Target, a DUF1871 family protein from Clostridiaceae: MREILDFNTVKKHIDEWDPIDLLAFCPNDEYDGESRMIVDSFHKENDLGKLIYNIFRESFGESTFRKSLEECNQVAQKIMKSIKDLKYKIR

Starting binder, an 88-residue minibinder: QKIIFKKEIIKKSEDGKQEIRLIFAIYKDKNGNTWVLFRVRRYIKKGNSNYPTPSLILRIKVKDDDDLDALFEEFLKLAEELEEELEQ

Co-folded model of the target and the binder:
């Protein structure tokens, strides 16, 4: 697995998560900005769960983004698992 | 939840480098209460991608249908005011 995140993988997990409860109302690209920021800001030395947490707090504010760091860590683990699974697939 | 009405407005600057996307929605929650959602977000184009700025989101509980019309008119007014700001 490479250290750089795949955008479509991040987008899939962020959209499934829908942490602001917006996707029933908004176009399907609503969180693409946040997913792009996650991909662009992530590197080997930072914590993906904390990165997700900070990006969403900045984008939506603390009164609107109510998810915990622990929940962000769980989303991060799903993203990293999906990236590892794609890397190890034999075609 | 059940969406009763939704309107999206997109306002773009003349140079195409900025846009504002607004959403007005009327919906009912699981208990039958009526709500309005306002969502406003500015985007700045960098290369081939639109980059969002922080979002304004308001969820307003509404008891009177006359308030729905007033809120929608305020939404339309806001969209025009924000379009004017894009051109400055």
């Amino acid at each position: 697995m490479r250290e750089i995140l795949d955008f479509n993988t991040v987008k899939k997990h962020i959209d499934e998560w829908d942490p602001i409860d917006l996707l029933a109302f908004c176009p399907n690209d609503e969180y693409d900005g946040e997913s792009r920021m996650i991909v662009d800001s992530f590197h080997k030395e930072n914590d993906l769960g904390k990165l997700i947490y900070n990006i969403f707090r900045e984008s939506f504010g603390e009164s609107t983004f109510r998810k915990s760091l622990e929940e962000c860590n769980q989303v991060a683990q799903k993203i990293m698992k999906s990236i590892k699974d794609l890397k190890y697939k034999i075609r | 939840q059940k969406i009763i009405f939704k309107k999206e407005i997109i306002k773009k600057s003349e140079d195409g480098k900025q846009e504002i996307r607004l959403i007005f929605a009327i919906y009912k929650d699981k208990n039958g209460n009526t709500w309005v959602l306002f969502r406003v977000r500015r985007y700045i184009k960098k290369g081939n991608s639109n980059y969002p700025t922080p979002s304004l989101i308001l969820r307003i509980k509404v008891k009177d249908d006359d308030d729905l019309d007033a809120l929608f008119e305020e939404f339309l007014k806001l969209a025009e005011e924000l379009e004017e700001e894009l051109e400055q």

The binder's strands lay across a target loop running from Ile20 to Asp29 and helices bearing Glu30, Glu34 and Phe60. All structures and binding outcomes here were computed, not measured. The starting design was the first baseline, and every change was made in the binder.

The first mutant was Q1R/R21Q. Gln1 had rested on target Phe25, and Arg21 had formed a salt bridge with target Asp29. All told, the mutant was predicted to bind about as well as the baseline, which stayed. Arg1 paired with target Asp21 while Gln21 lost steady contact, so one salt bridge may have offset the other.

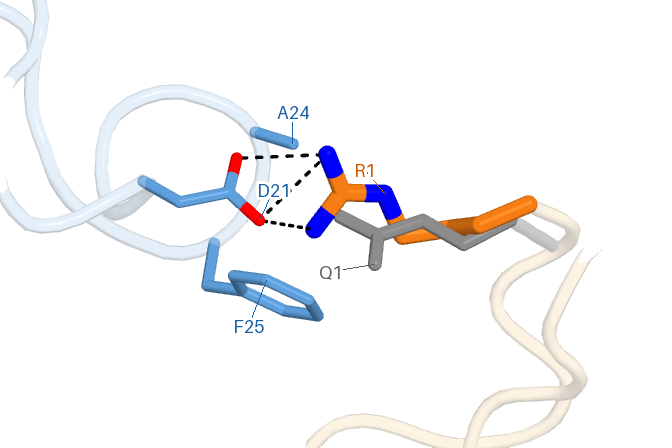
Q1R near target Asp21, Ala24 and Phe25, with the old side chain gray, the new one orange and target residues blue. In every panel, a dashed line is a polar contact in that particular model; only those that persist from model to model count as bonds in the text.

E8H/S55N/R59P replaced Glu8, on target Pro27; Ser55, backbone-bonded to target Ser59; and Arg59, hydrogen-bonded to target Ile20's backbone. Predicted binding was severely impaired. No reliable complex emerged. Proline cannot donate hydrogen bonds and suits strands poorly, though any of the three changes could have contributed.

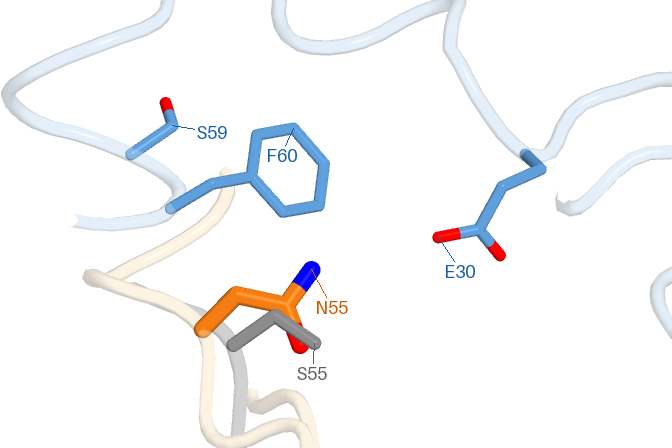
S55N near target Glu30, Ser59 and Phe60.

I3L/L37I/R41I altered Ile3 and Leu37, both against target Phe25, and Arg41, salt-bridged to target Glu34. From what the model said, these changes likely diminished binding greatly. The binder's placement became uncertain, perhaps because isoleucine offered the acidic helix no charge, or because the packing around the phenylalanine was reshaped.

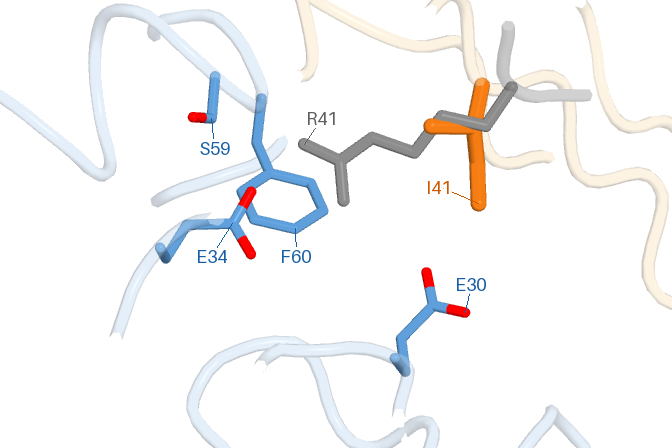
R41I near target Glu30, Glu34, Ser59 and Phe60.

R41K/R59K exchanged the arginines that held target Glu34 and the Ile20 backbone. By the model's reckoning, this was a weaker binder than the baseline. Lys41 bridged target Glu30 and Glu34, but Lys59 only grazed target Ile20 and Asp21. The lost hydrogen bond seemed the likelier cost, since lysine has less reach and fewer donors than arginine.

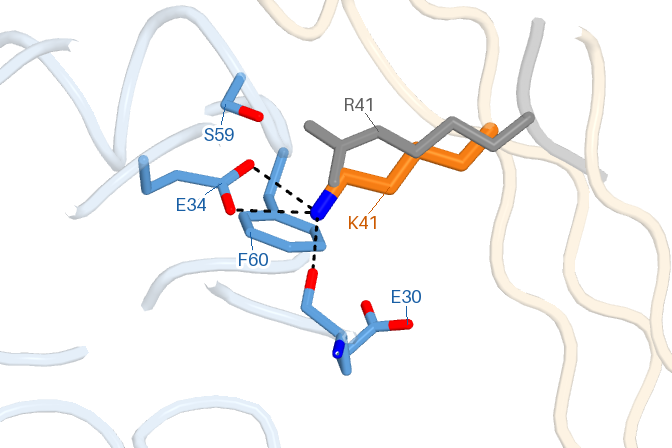
R41K near target Glu30, Glu34, Ser59 and Phe60.

In K6T/I57L, Lys6 had packed against target Phe25 and bonded to its backbone, while Ile57 had touched target Leu22 and Phe60. Overall, modelled binding was little different, and the baseline stood. Thr6 scarcely reached the phenylalanine, and Leu57 kept only the leucine contact. The model apparently tolerated those losses.

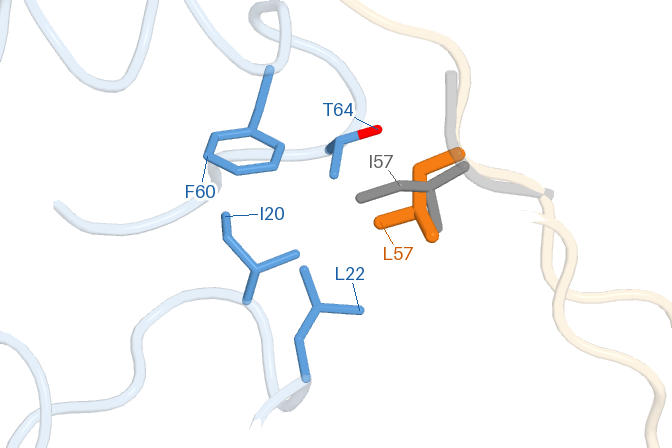
I57L near target Ile20, Leu22, Phe60 and Thr64.

E8W/L37V/R59K changed Glu8, Leu37 and Arg59, which met target Pro27, Phe25 and Ile20, respectively. Computed binding was badly impaired. The model found no convincing arrangement. Lys59 had already appeared in a weaker mutant, and a bulky tryptophan or a shortened Val37 may have further spoiled the fit against the loop.

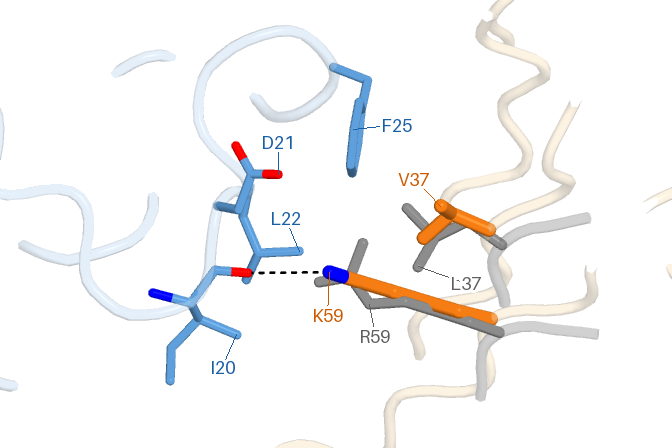
R59K and L37V near target Ile20, Asp21, Leu22 and Phe25.

I23T/R39V replaced Ile23, on target Cys26, and Arg39, salt-bridged to target Glu30. According to the model, the pair likely enhanced binding, and it became the baseline. Thr23 kept the cysteine contact, while Val39 brushed the target only lightly. Elsewhere, binder Tyr51 gained packing against target Asp40, and binder Pro52 against target Glu34. Smaller, β-branched residues suit strands and may have let the sheet settle closer, outweighing the salt bridge.

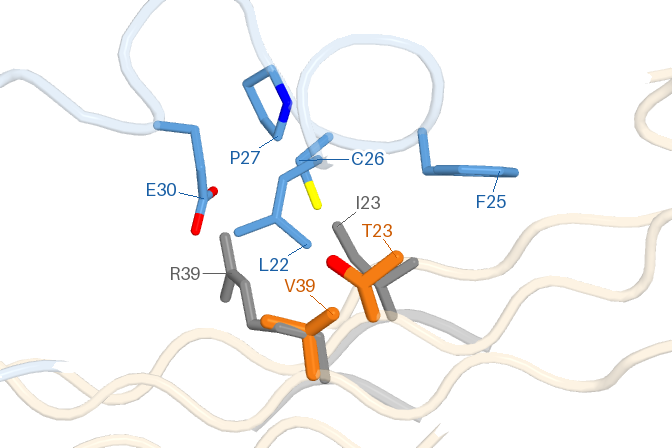
R39V and I23T near target Leu22, Phe25, Cys26, Pro27 and Glu30.

In Y51R/S55T, Tyr51 had lain across target Arg36, Met37 and Asp40, hydrogen-bonding to the last, and Ser55 had met target Ser59 and Phe60. The model judged this a far weaker binder than the baseline. Thr55 kept its contacts, but Arg51 touched only the methionine, and binder Ser49 and Pro52 each lost packing. This pointed to the missing aromatic ring as the probable cause.

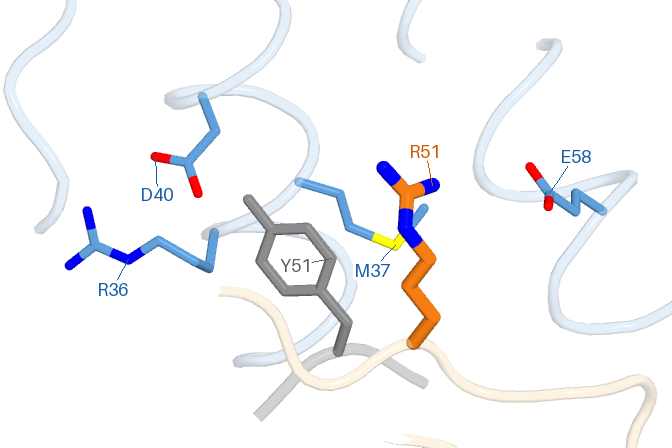
Y51R near target Arg36, Met37, Asp40 and Glu58.

K6E/R41Q/P52V altered Lys6, on target Phe25; Arg41, now bridging target Glu30 and Glu34; and Pro52, against target Gly33, Glu34 and Met37. Taken together, the changes were predicted to weaken binding sharply. No dependable binding mode remained. Removing two positive charges and adding a negative one plausibly suited this acidic surface poorly.

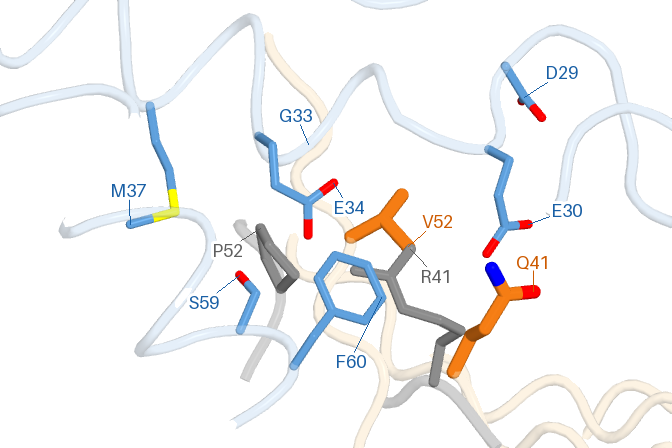
R41Q and P52V, overlaid on the baseline pose, near target Glu30, Gly33, Glu34 and Met37.

R41Y/P52L again replaced the arginine between the target's glutamates and the proline over target Gly33. Binding was heavily impaired in the prediction. The complex could not be placed with confidence. Tyrosine cannot form salt bridges, and leucine may have crowded the helix.

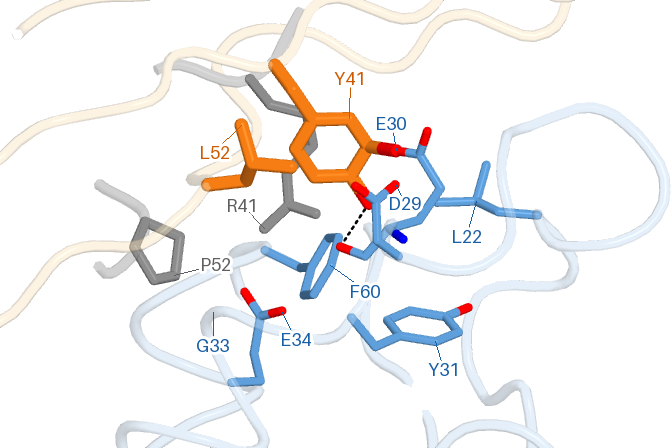
R41Y and P52L near target Glu30, Gly33, Glu34 and Phe60.

R21K/R41N changed Arg21, paired with target Asp29, and Arg41, paired with target Glu30 and Glu34. The model suggested that binding likely fell a long way. Again it gave no trustworthy complex. Because glutamine had been tolerated at position 21, the short, neutral Asn41 was the stronger suspect.

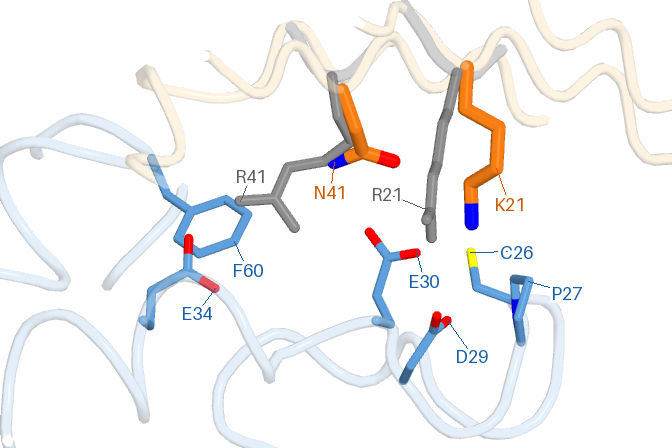
R21K and R41N, overlaid on the baseline pose, near target Asp29, Glu30 and Glu34.

I3W/P52W substituted Ile3, on target Phe25, and Pro52, on the helix at target Gly33. By the model's estimate, this mutant bound far more weakly than the baseline. It had no well-defined position on the target. Glycine lets a partner approach closely, which probably left little room for tryptophan at position 52, although Trp3 may also have interfered.

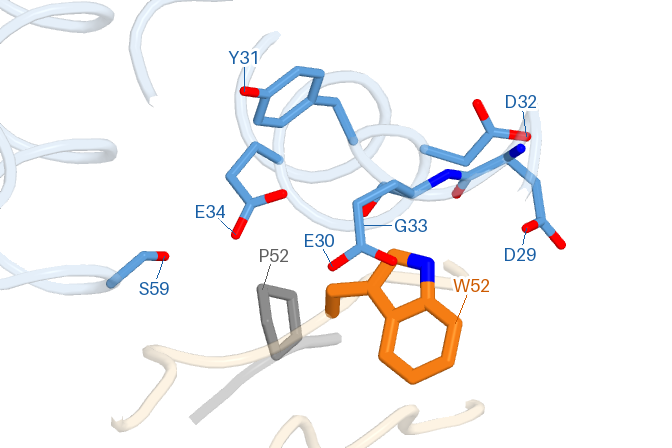
P52W, overlaid on the baseline pose, near target Glu30, Asp32, Gly33 and Glu34.

In Y51I/R59F, Tyr51 had spanned target Arg36, Met37 and Asp40, and Arg59 had bonded to the backbone of target Ile20 and Asp21. On balance, the mutant was predicted to bind more weakly. Ile51 retained only the methionine contact, and Phe59 hardly met the loop. Neither side chain could hydrogen-bond, which likely explained the decline.

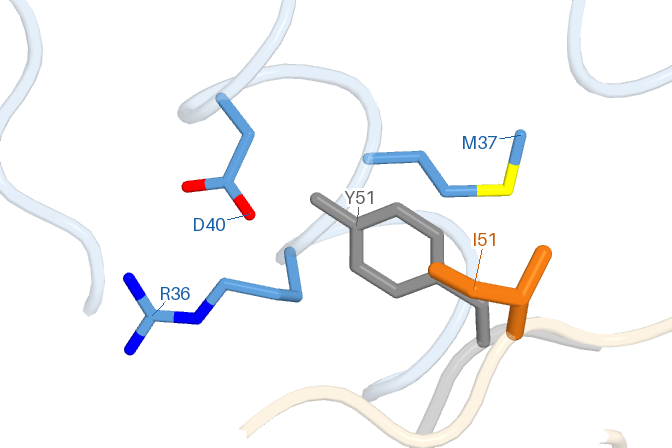
Y51I near target Arg36, Met37 and Asp40.

K6R/I57V changed Lys6, on target Phe25, and Ile57, against target Leu22, Phe60 and Thr64. Predicted binding was improved, and both changes joined the baseline. Arg6 kept the lysine's contacts. Val57 traded target Leu22 for Ile20, while binder Leu37 picked up that leucine. The smaller valine may have fitted this hydrophobic patch better, but neither change was tested alone.

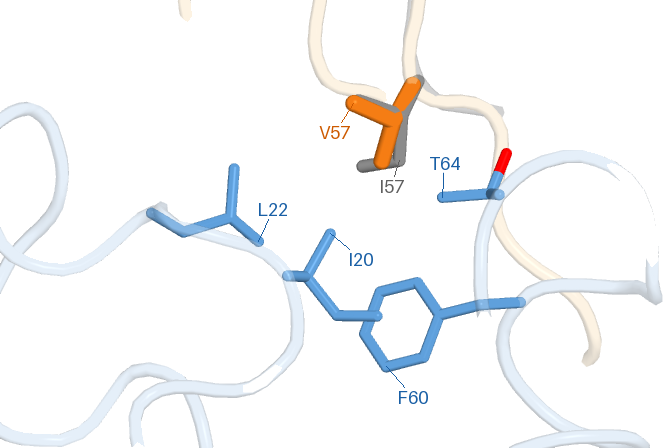
I57V near target Ile20, Leu22, Phe60 and Thr64.

E8L/F38I/S49H replaced Glu8, on target Pro27; Phe38, without a steady partner; and Ser49, which touched target Arg36 and bonded to Asp40. From the model's output, the trio likely enhanced binding, and it was carried forward. Leu8 stayed on the proline, Ile38 remained out of contact, and His49 kept only the arginine contact. Binder Arg6 added a bond to target Ala24's backbone, and binder Val39 packed against target Cys26. Leucine plausibly matched the nonpolar proline better than glutamate, though the credit could not be divided.

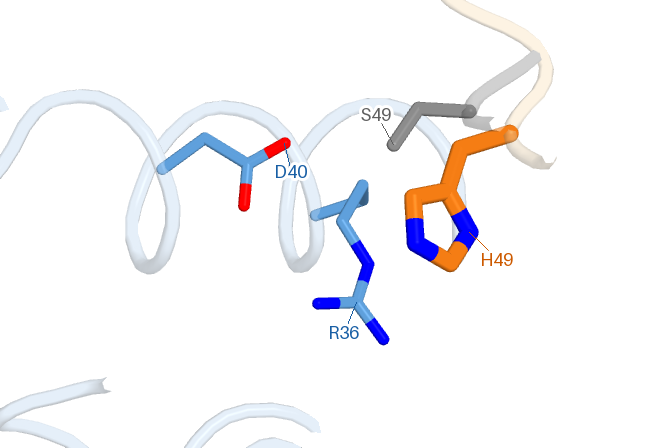
S49H near target Arg36 and Asp40.

In K2E/N50W, Lys2 had made no lasting contact and Asn50 had only skimmed target Gly33. By the model's reckoning, the mutant was about as good a binder as the baseline, which was retained. Glu2 stayed clear, and Trp50 merely grazed target Gly33 and Arg36, so both positions seemed peripheral.

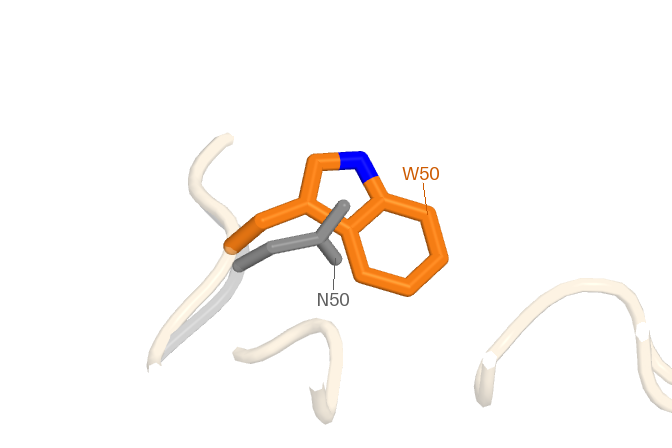
N50W, with no target residue close enough to draw.

E19R/K45L changed Glu19 and Lys45, neither in steady contact with the target. All told, predicted binding was essentially unchanged, and the baseline stayed. The new side chains also missed the target, which probably explained the result.

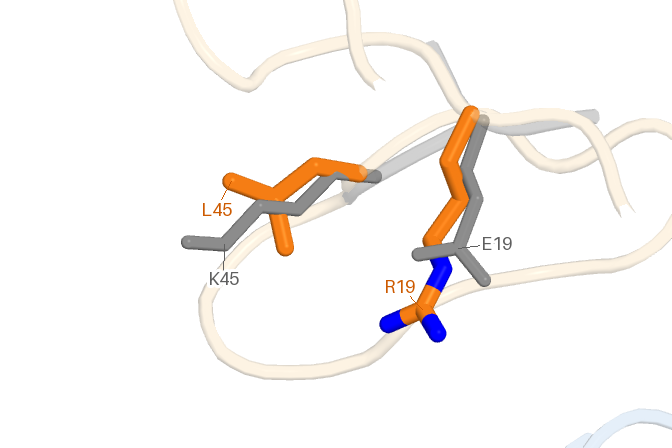
E19R and K45L, with no target residue close enough to draw.

The best design carried K6R/E8L/I23T/F38I/R39V/S49H/I57V. It had a confidently modelled interface and was predicted to bind far better than the start.

Final binder: QKIIFRKLIIKKSEDGKQEIRLTFAIYKDKNGNTWVLIVVRRYIKKGNHNYPTPSLVLRIKVKDDDDLDALFEEFLKLAEELEEELEQ

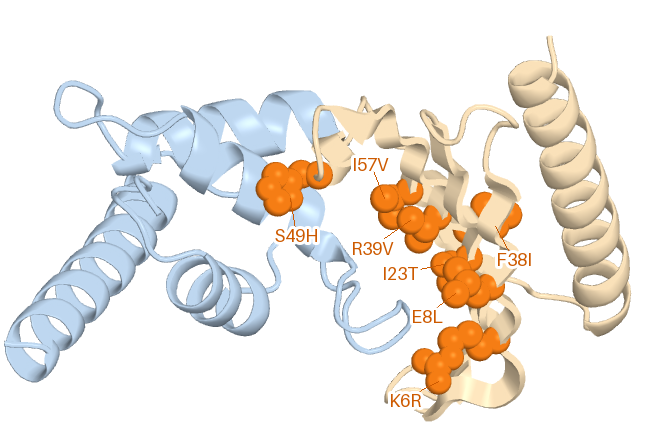
The final complex, with the target pale blue, the binder pale orange and side chains differing from the start as orange spheres.

The predictions favored nonpolar cover for the target's loop: binder Ile3, Ala25, Tyr27 and Leu37 around target Phe25, binder Leu8 on target Pro27, and small residues at binder positions 23 and 39 beside target Cys26. They favored arginines at binder positions 6 and 59 to bond to that loop's backbone, and at 41 to bridge target Glu30 and Glu34. Along the helices, they preferred binder Tyr51 across target Arg36, Met37 and Asp40, compact Pro52 over target Gly33, Ser55 backbone-bonded to target Ser59, and Val57 against target Phe60.

The changes to avoid, all inferred from combined mutants, were neutral residues at binder position 41, larger ones at 52, aromatics at 8, and replacements of Ile3, Leu37, Tyr51 or Arg59. Changes outside the contact surface offered no predicted gain on their own.